The target is a transcription factor zinc-finger domain-containing protein from Pirellulaceae.

Target sequence: MIPEHSIDYCPICGGGLCGIRICGIDTNAPHGLVVCDECEAIWLSPSITAPHQYPDSSNAACPICLAPLWGDQSRWATYEDCVVLGWEHAIDPELDHVNES

Starting antibody Fv, with heavy (HC) and light (LC) chains each numbered sequentially: VH: EVQLQESGPSLVKPSQTLSLTCSVTGDSIANKYWSWIRKFPGNKLEYMGYIFNEQFIYYHPSLKSRISITRDTSKNQYYLQLNSVTTEDTATYYCASESLDVWGAGTTVTVSS VL: DIVLTQSPATLSVTPGDSVSLSCRASQSIRKALHWYQQKSHESPRLLIKYSSTLQSGIPSRFSGSGSGTDFTLSINSVETEDFGMYFCQQSLEEPYTFGGGTKLEIK

Folding the sequences together gives this model.
Amino acid sequence: MIPEHSIDYCPICGGGLCGIRICGIDTNAPHGLVVCDECEAIWLSPSITAPHQYPDSSNAACPICLAPLWGDQSRWATYEDCVVLGWEHAIDPELDHVNES
Amino acid sequence: EVQLQESGPSLVKPSQTLSLTCSVTGDSIANKYWSWIRKFPGNKLEYMGYIFNEQFIYYHPSLKSRISITRDTSKNQYYLQLNSVTTEDTATYYCASESLDVWGAGTTVTVSS
Amino acid sequence: DIVLTQSPATLSVTPGDSVSLSCRASQSIRKALHWYQQKSHESPRLLIKYSSTLQSGIPSRFSGSGSGTDFTLSINSVETEDFGMYFCQQSLEEPYTFGGGTKLEIK
């Protein structure tokens, strides 16, 4: 799976996309993450020059809510999700992945 | 333009608590990472820790038992508290923005009897 | 802890020379290596983020390269304002660590 909307190529590993992910989808507190799709570095905001963290390799969890990072309460954010997060202006449209419907 | 400025005492006695304030202007401190770094005599730099919010705080392991980093978003300030200081805590203390791209001017703290 | 070893400790040059400063990590830090300049009585100044990304307002004579364990800061045609201390710093994993510095001084 690759991100639909990304900030940039990952500055740490150089190869991955730092994509916007939304977590807590079916809860009263949905929230955003930026996650590299290759090295799994996690940022709590679109600022990928900020400190990052890594999920536990045996049990990858969202650092905010502790739900599974790749579980059914999270997804690569749609454009509408990015607007809800207030992060649509951080997207690099040159890195967008177009989903064929 | 973001600016940071450290404030606090320049002299602290051994065993006391060092308390510093970083005042931030030009940006809100909410939902961003804010760091403390110190430079010892002899040009050795140490990353002390950061605060993002009250749930996401990092401390250098060697300091973890005596360091506290806190914030007050209404004053747009964040704080360093270092307990039980010794002369080995003599250093210039810097606050710095999330990407370590904007630093305060630094404040030199001497721990001495 | 990840140890960063900078060499040389001191580099004496004449303005106009081109120089390279080395930072070697004790284990792979991928591209999570950053370069700072600190002149006397000043705060550190970020030059390069993530090995090679030149920061806004930094002269183009500065450049960075490397990945893994070996990193280089290059200054093409050193100017008098470039003399001072240079530090590398890693952010791959906590504790974040700095190198011991290279002093760039006039010959």
């Amino acid at each position: 799976m690759i991100p639909e909307h990304s900030i940039d190529y990952c500055p740490i590993c150089g190869g991955g996309l730092c994509g916007i992910r939304i977590c807590g989808i079916d809860t009263n507190a949905p929230h955003g993450l930026v996650v590299c799709d290759e090295c799994e570095a996690i940022w709590l905001s679109p600022s990928i020059t900020a400190p990052h963290q890594y999920p536990d390799s045996s049990n990858a969890a969202c650092p905010i809510c502790l739900a599974p990072l790749w579980g059914d309460q999270s997804r690569w954010a749609t454009y509408e999700d990015c607007v809800v997060l207030g992060w649509e202006h951080a997207i690099d449209p040159e890195l967008d992945h177009v989903n064929e419907s | 333009e973001v600016q940071l400025q450290e404030s606090g005492p320049s002299l602290v006695k051994p065993s006391q608590t060092l308390s510093l304030t970083c005042s931030v202007t030009g940006d809100s401190i909410a939902n961003k990472y804010w760091s403390w770094i110190r430079k010892f005599p002899g040009n050795k730099l140490e990353y002390m820790g950061y605060i993002f919010n009250e749930q996401f705080i990092y401390y250098h392991p060697s300091l973890k038992s005596r360091i506290s980093i806190t914030r007050d978003t209404s004053k747009n300030q964040y704080y360093l508290q270092l307990n039980s200081v010794t002369t080995e805590d003599t250093a210039t203390y810097y606050c710095a923005s999330e990407s370590l791209d904007v630093w305060g001017a630094g404040t030199t703290v001497t721990v001495s009897s | 802890d990840i140890v960063l070893t900078q060499s040389p400790a001191t580099l004496s040059v004449t303005p106009g020379d081109s120089v390279s400063l080395s930072c070697r990590a004790s284990q792979s830090i991928r591209k999570a290596l950053h370069w700072y300049q600190q002149k006397s009585h000043e705060s550190p100044r970020l030059l390069i983020k993530y090995s090679s990304t030149l920061q806004s307002g930094i002269p183009s004579r500065f450049s960075g390269s490397g990945s893994g364990t070996d990193f280089t800061l290059s200054i093409n045609s050193v100017e008098t304002e470039d003399f001072g201390m240079y530090f590398c710093q890693q952010s791959l994993e906590e504790p974040y660590t700095f190198g011991g510095g290279t002093k760039l001084e006039i010959k």

Every structure and effect described here comes from computer prediction, and none has been measured.

## Two tyrosines and a lysine

What happens with arginine in place of HC Tyr33, histidine in place of LC Lys31 and tryptophan in place of LC Tyr50? Tyr33 rests on the target's Ala50 and Pro51, and Lys31 shares a backbone hydrogen bond with target Ile12. Tyr50 meets target Pro11 and Thr49 and hydrogen-bonds to the Ile48 backbone.

The calculation strongly disfavors this variant against its parent, the best design so far, here the starting antibody. No reliable binding geometry emerges, but arginine seems a poor partner for nonpolar alanine and proline.

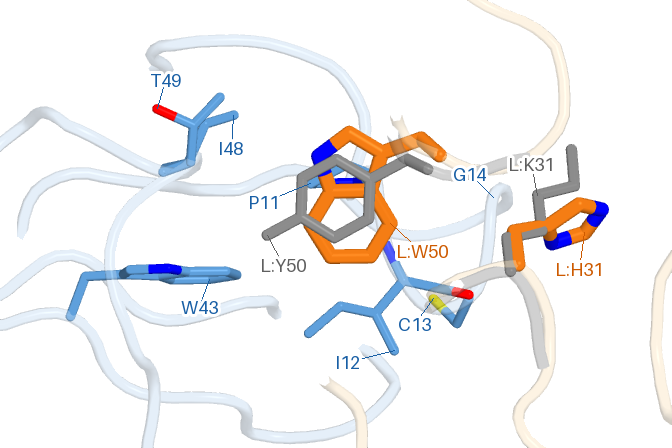
LC Trp50 and His31 overlaid on the parent's pose near target Pro11, Ile12 and Thr49, with old side chains gray, new ones orange and the target blue. The close-ups each come from a single predicted structure, whose polar contacts are dashed; the text goes by what most predictions agree on, which may be fewer bonds.

## Valine and proline

Can valine stand in for HC Tyr33, and proline for LC Tyr96? The first tyrosine covers target Ala50 and Pro51, while the second grazes Pro51 and His52.

The pair is predicted to destabilize the complex greatly, and its placement is uncertain. Valine may be too short to replace the ring, and proline may distort CDR-L3.

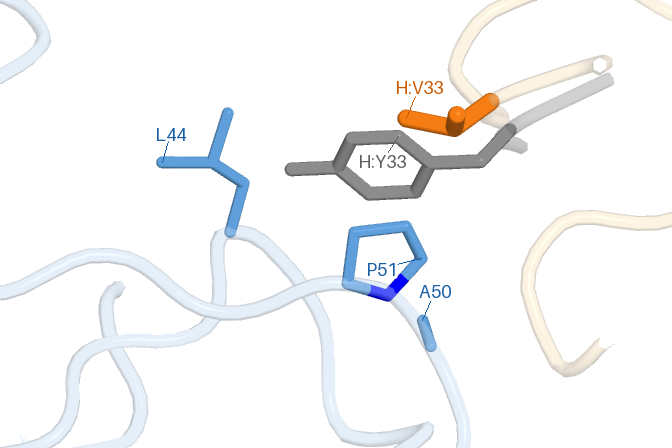
HC Val33 overlaid on the parent's pose beside target Leu44, Ala50 and Pro51.

## An acid and two tryptophans

What about glutamate in place of HC Tyr33, with tryptophan replacing both HC Phe56 and LC Arg30? Tyr33 lies on target Ala50 and Pro51, Phe56 on Leu44, Pro63 and Ile64, and Arg30 on Ile12 and Cys13.

This variant is heavily disfavored and yields no trustworthy arrangement. A charge against nonpolar residues could be costly, as could either bulky indole.

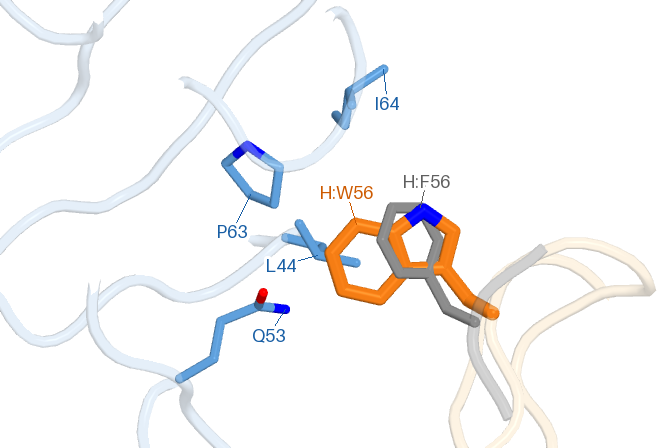
HC Trp56 overlaid on the parent's pose near target Leu44, Pro63 and Ile64.

## Near Pro51 and His52

How do histidine in place of HC Tyr50 and arginine in place of LC Ser91 fare? The tyrosine sits against target Pro51, and the serine just brushes His52.

The prediction is a much less stable complex, with no dependable pose. Histidine offers proline a smaller, more polar ring, and arginine may not fit where serine did.

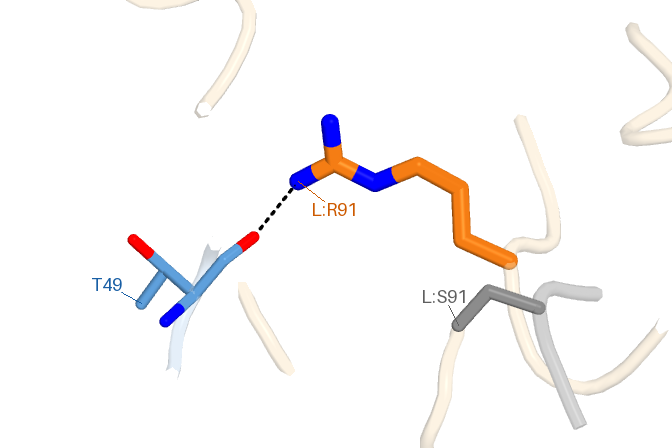
LC Arg91 with target Thr49.

## Shorter relatives

Does the site accept leucine in place of HC Phe56 and aspartate in place of HC Glu98? Phe56 contacts target Leu44, Pro63 and Ile64, while Glu98 hydrogen-bonds to Ser47 and touches Ala50.

Conservative as they look, these mutations are strongly disfavored together. The pose is unresolved, but both preserve the general chemistry while shortening the side chain, so reach may matter.

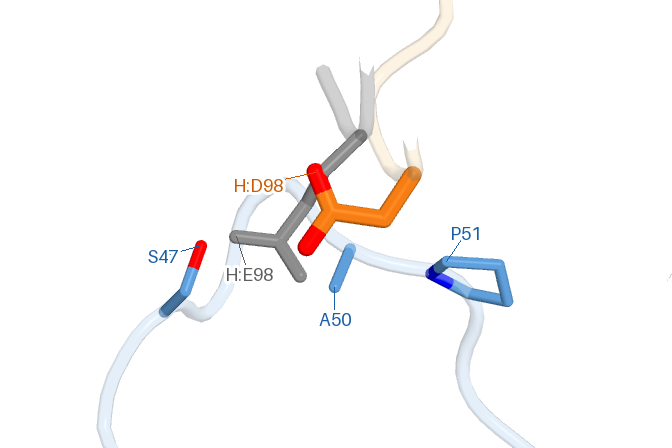
HC Asp98 near target Ser47, Ala50 and Pro51.

## Tryptophan and methionine

What if tryptophan takes the place of HC Phe56, and methionine that of LC Lys31? The phenylalanine nestles against target Leu44, Pro63 and Ile64, and the lysine bonds to Ile12 through its backbone.

Severe destabilization is predicted, again without a clear pose. Methionine could in principle keep a backbone bond, which casts suspicion on tryptophan's bulk without isolating it.

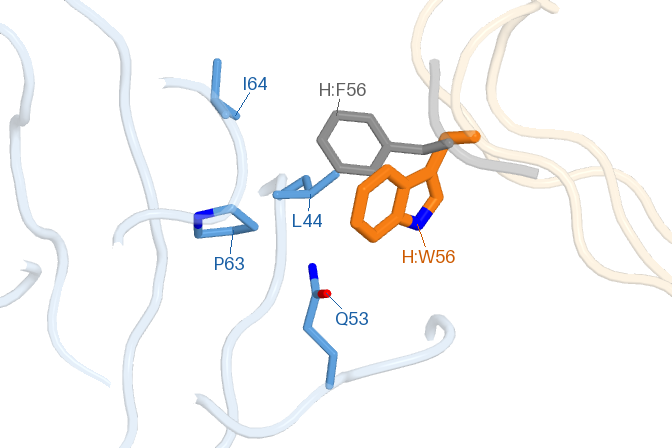
HC Trp56 among target Leu44, Gln53, Pro63 and Ile64.

## Charge in CDR-H1

What follows from aspartate in place of HC Asn31 and glutamate in place of HC Lys32? Neither original residue makes lasting contact with the target.

The calculation disfavors the variant. The new residues make no lasting contact either, so contacts do not explain the result. Added negative charge may be unwelcome near an acidic target.

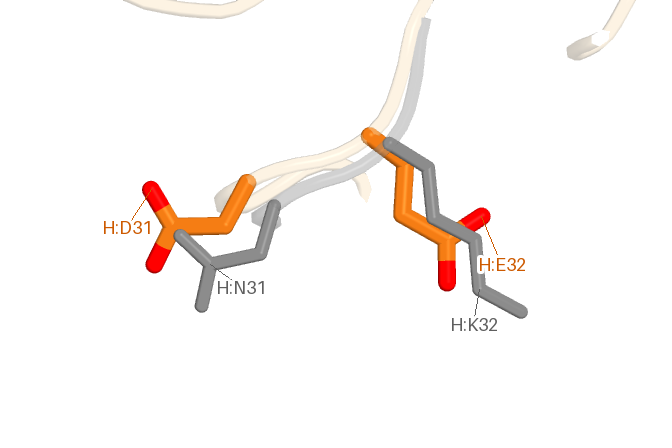
HC Asp31 and Glu32, with no target residue close enough to draw.

## Two positive charges

Can lysine replace LC Tyr50 while arginine replaces LC Tyr96? Tyr50 touches target Pro11 and Thr49 and bonds to the Ile48 backbone, and Tyr96 skims Pro51 and His52.

The variant is predicted to be far less stable, and the model cannot place it reliably. Flexible, charged chains probably substitute poorly for flat rings here, whatever the target's overall charge.

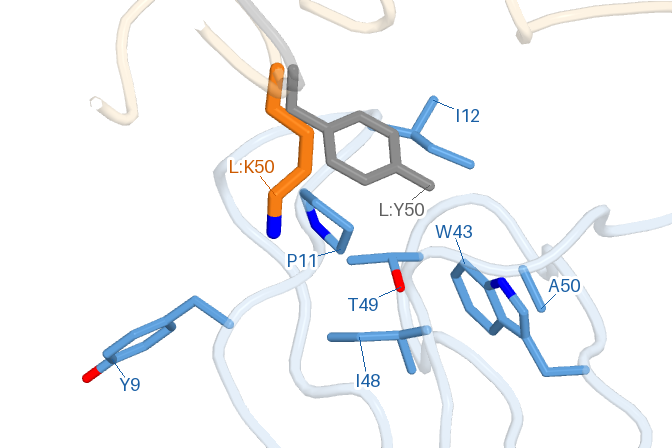
LC Lys50 overlaid on the parent's pose near target Pro11, Ile48 and Thr49.

## Leucine and tryptophan

How does the light chain respond to leucine in place of LC Arg30 and tryptophan in place of LC Leu92? Arg30 lies along target Ile12 and Cys13, and Leu92 makes a backbone hydrogen bond with His52.

This combination is sharply disfavored, with no settled pose. Branched leucine may fit worse than arginine's slender chain, or tryptophan may be too large.

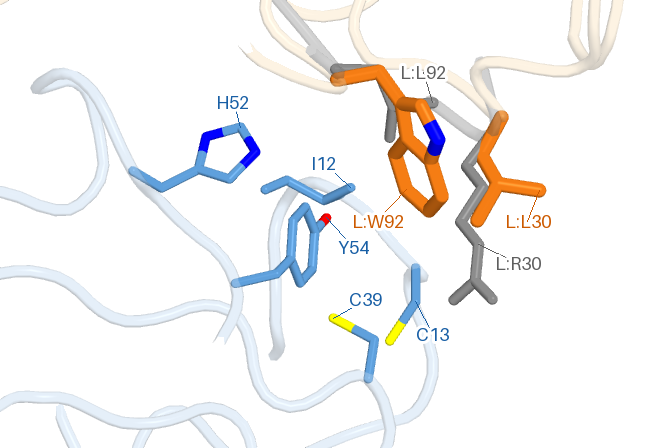
LC Trp92 and Leu30 near target Ile12, Cys13, His52 and Tyr54.

## Methionine and phenylalanine

What about methionine in place of LC Arg30 and phenylalanine in place of LC Leu92? The same contacts are in play: target Ile12 and Cys13 for the arginine, His52 for the leucine's backbone.

The calculation favors this variant, and it becomes the parent. Met30 keeps arginine's contacts, while Phe92 retains the His52 bond, adds a backbone bond with target Tyr54 and leans on Ile12. LC Lys49 loosens its contact with target Thr49. An unbranched chain and a modest ring plausibly cover Ile12 well, though their contributions cannot be separated.

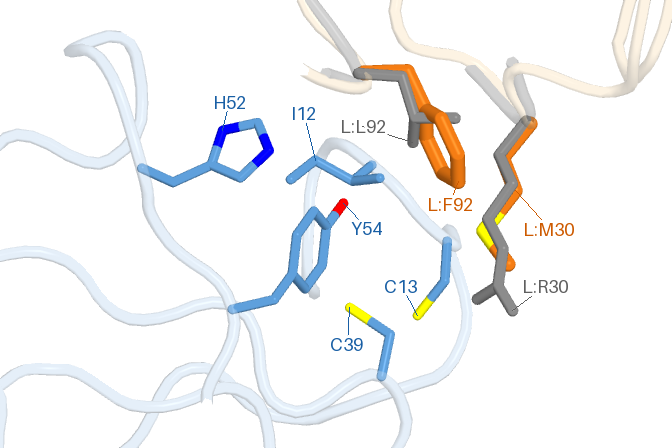
LC Phe92 and Met30 near target Ile12, Cys13, His52 and Tyr54.

## Proline and asparagine

What comes of proline in place of HC Phe56 and asparagine in place of HC Ser99? Phe56 covers target Leu44, Pro63 and Ile64, and Ser99 sits against Thr49, bonding to its side chain and backbone.

Together they are predicted to destabilize the complex greatly. Pro56 loses hold of the target, though HC Tyr33 and Ile57 now reach Leu44, the tyrosine also bonding to its backbone. Asn99 bonds to target Ser47 and Thr49, but the bonds from HC Glu98 to Ser47 and LC Phe92 to Tyr54 disappear. The new contacts apparently cannot repay these losses.

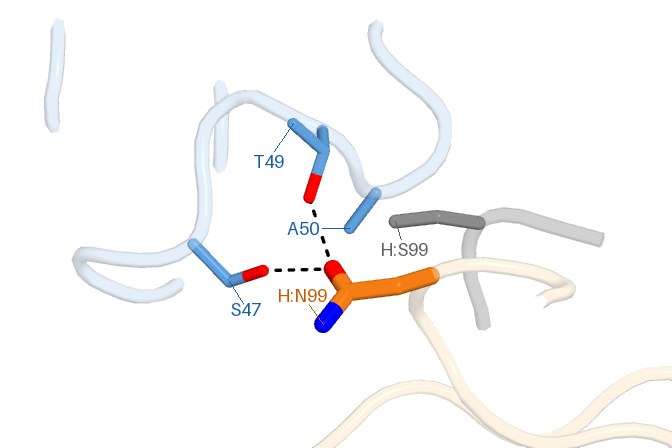
HC Asn99 with target Ser47, Thr49 and Ala50.

## Larger side chains

Is there room for tryptophan in place of HC Phe52 and phenylalanine in place of LC Met30? Phe52 touches target Leu44, and Met30 touches Ile12 and Cys13.

The variant is strongly disfavored and lacks a credible pose. Either larger group could crowd a surface that is already covered.

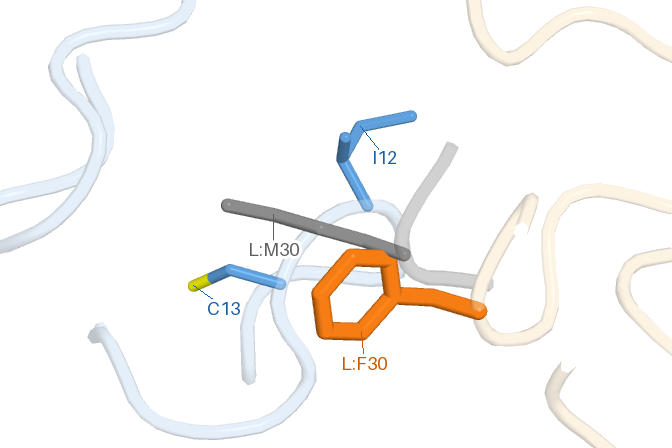
LC Phe30 beside target Ile12 and Cys13.

## Mutations on both chains

What happens with phenylalanine in place of HC Tyr33, serine in place of LC Lys49 and lysine in place of LC Tyr96? Tyr33 meets target Ala50 and Pro51, Lys49 grazes Thr49, and Tyr96 now rests on Pro51.

The trio is predicted to stabilize the complex and is carried forward. Phe33 keeps its contacts and adds target Leu44. Ser49 makes no steady contact, Lys96 only brushes Pro51, and LC Tyr50 loses its bond to target Ile48. Shedding the hydroxyl may let the ring at HC 33 settle against leucine, although this variant alone cannot show that.

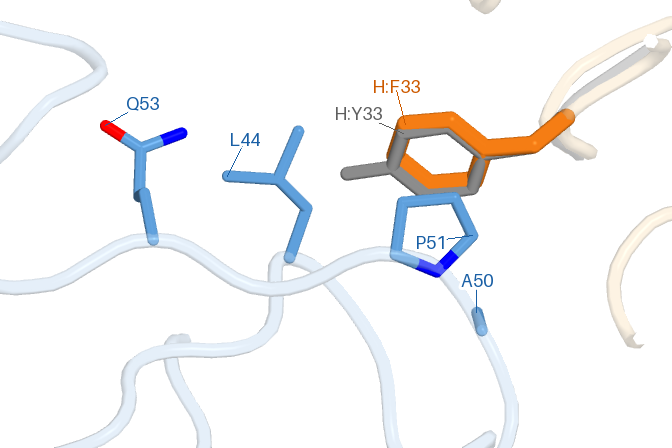
HC Phe33 near target Leu44, Ala50 and Pro51.

## Proline, tryptophan and leucine

How does the new parent take proline in place of HC Phe33, tryptophan in place of HC Phe56 and leucine in place of LC Ser91? Phe33 spans target Leu44, Ala50 and Pro51, Phe56 meets Leu44, Pro63 and Ile64, and Ser91 lightly touches His52.

The calculation comes down heavily against it and finds no firm pose. Proline removes a broad contact surface, while the other mutations may introduce crowding.

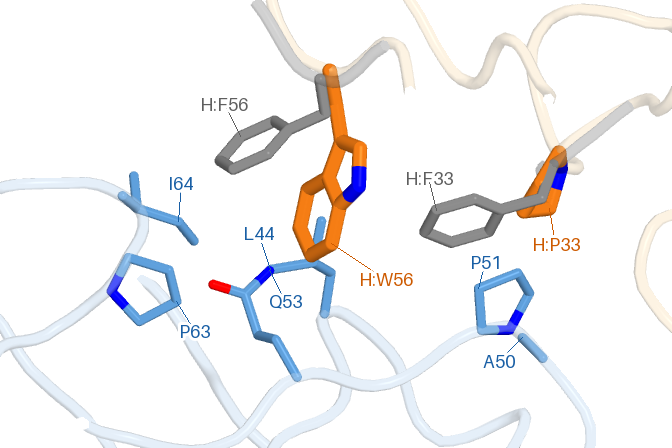
HC Trp56 and Pro33 overlaid on the parent's pose near target Leu44, Pro51, Pro63 and Ile64.

## A hydroxyl and an arginine

What about tyrosine in place of HC Phe33, with arginine in place of LC Lys31? The phenylalanine contacts target Leu44, Ala50 and Pro51, and the lysine's backbone bonds to Ile12.

This pair is predicted to destabilize the complex. Arg31 keeps the Ile12 bond and adds one to the target's Pro11 backbone, but Tyr33 gives up Leu44. That fits a preference for phenylalanine, though arginine may carry a cost of its own.

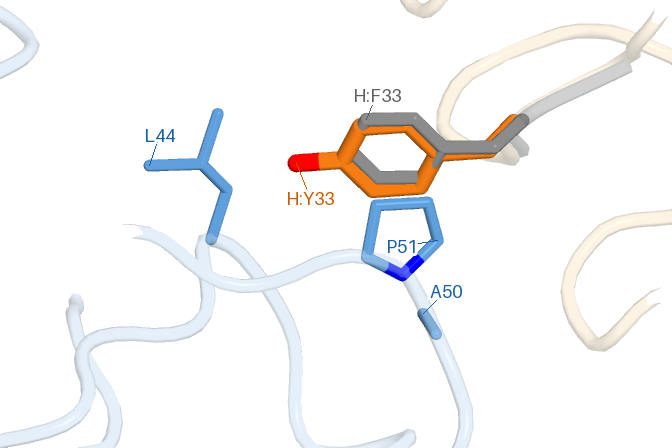
HC Tyr33 near target Leu44, Ala50 and Pro51.

## Redistributing the rings

What if asparagine replaces HC Tyr50, threonine replaces HC Phe56 and phenylalanine replaces LC Ser91? Tyr50 leans on target Pro51, Phe56 on Leu44, Pro63 and Ile64, and Ser91 sits at the edge of His52.

The variant is strongly disfavored, its geometry uncertain. Small polar residues probably leave the nonpolar patch uncovered, and the new ring may lack space.

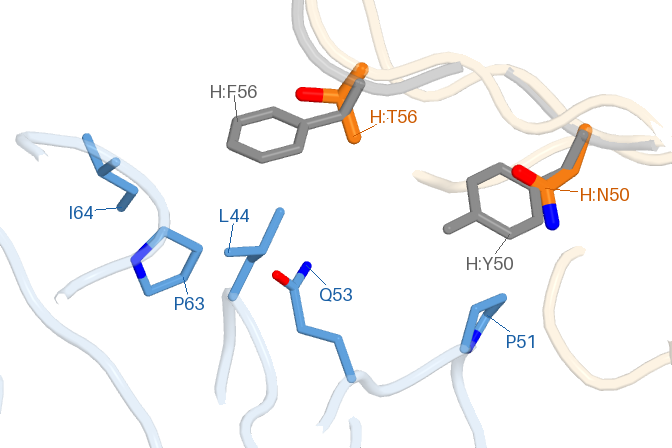
HC Thr56 and Asn50 overlaid on the parent's pose near target Leu44, Pro51, Pro63 and Ile64.

## Two charges in CDR-L3

What is the effect of glutamine in place of LC Glu94 and tyrosine in place of LC Lys96? Both existing residues make only glancing contact with target Pro51.

The calculation favors the variant, so both mutations are kept. Gln94 has no steady contact, the restored Tyr96 skims target Pro51 and His52, and LC Met30 now also reaches target Cys39. These small changes explain little, though removing an acid near an acidic target may help.

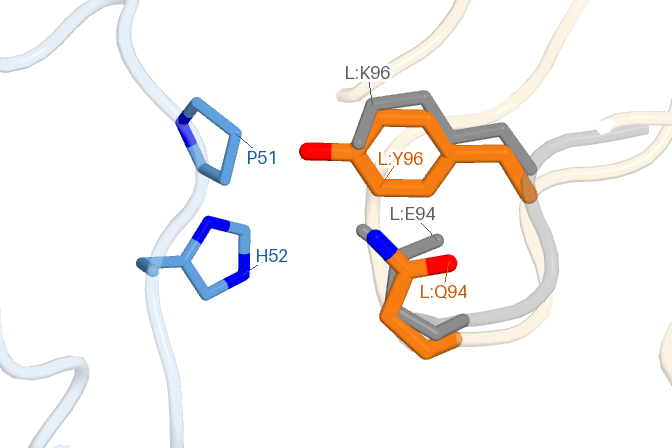
LC Tyr96 and Gln94 near target Pro51 and His52.

## What the target wants

That last variant is the best overall, with a confidently modelled interface, and is strongly favored over the start. It carries HC Phe33 and LC Met30, Ser49, Phe92 and Gln94.

Final sequence: VH: EVQLQESGPSLVKPSQTLSLTCSVTGDSIANKFWSWIRKFPGNKLEYMGYIFNEQFIYYHPSLKSRISITRDTSKNQYYLQLNSVTTEDTATYYCASESLDVWGAGTTVTVSS VL: DIVLTQSPATLSVTPGDSVSLSCRASQSIMKALHWYQQKSHESPRLLISYSSTLQSGIPSRFSGSGSGTDFTLSINSVETEDFGMYFCQQSFEQPYTFGGGTKLEIK

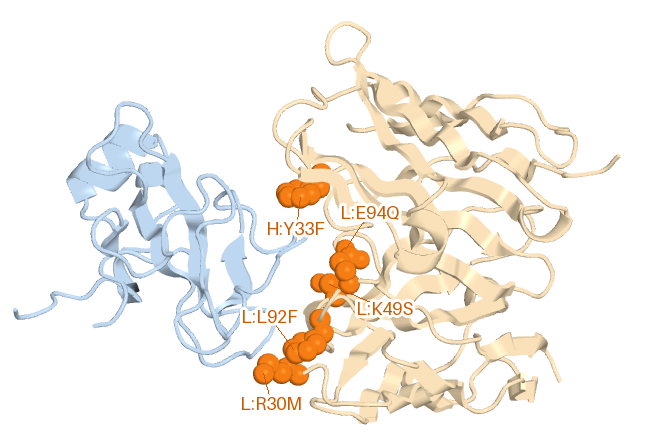
The final complex, with the target pale blue, the binder pale orange and side chains that differ from the start as orange spheres.

The predictions favor aromatic cover for the target's nonpolar loops. On the heavy chain, that means Phe33, Phe52 and Phe56 around target Leu44, with Phe56 extending to Pro63 and Ile64, and Phe33 and Tyr50 on Pro51. On the light chain, they favor slender Met30 paired with Phe92 around target Ile12, and Tyr50 against Pro11 and Thr49.

The favored designs also keep short polar links, from HC Glu98 to target Ser47 and HC Ser99 to Thr49. Backbone bonds join LC Lys31 to target Ile12, LC Ser91 to His52, and LC Phe92 to His52 and Tyr54.

Because mutations always came in groups, the warnings apply to combinations. The predictions argue against tryptophan at the contact positions tried, small or charged replacements for the central rings, bulk at LC 91 and extra acids in CDR-H1. Every variant that replaces HC Phe56 is strongly disfavored, making it a prime residue to keep.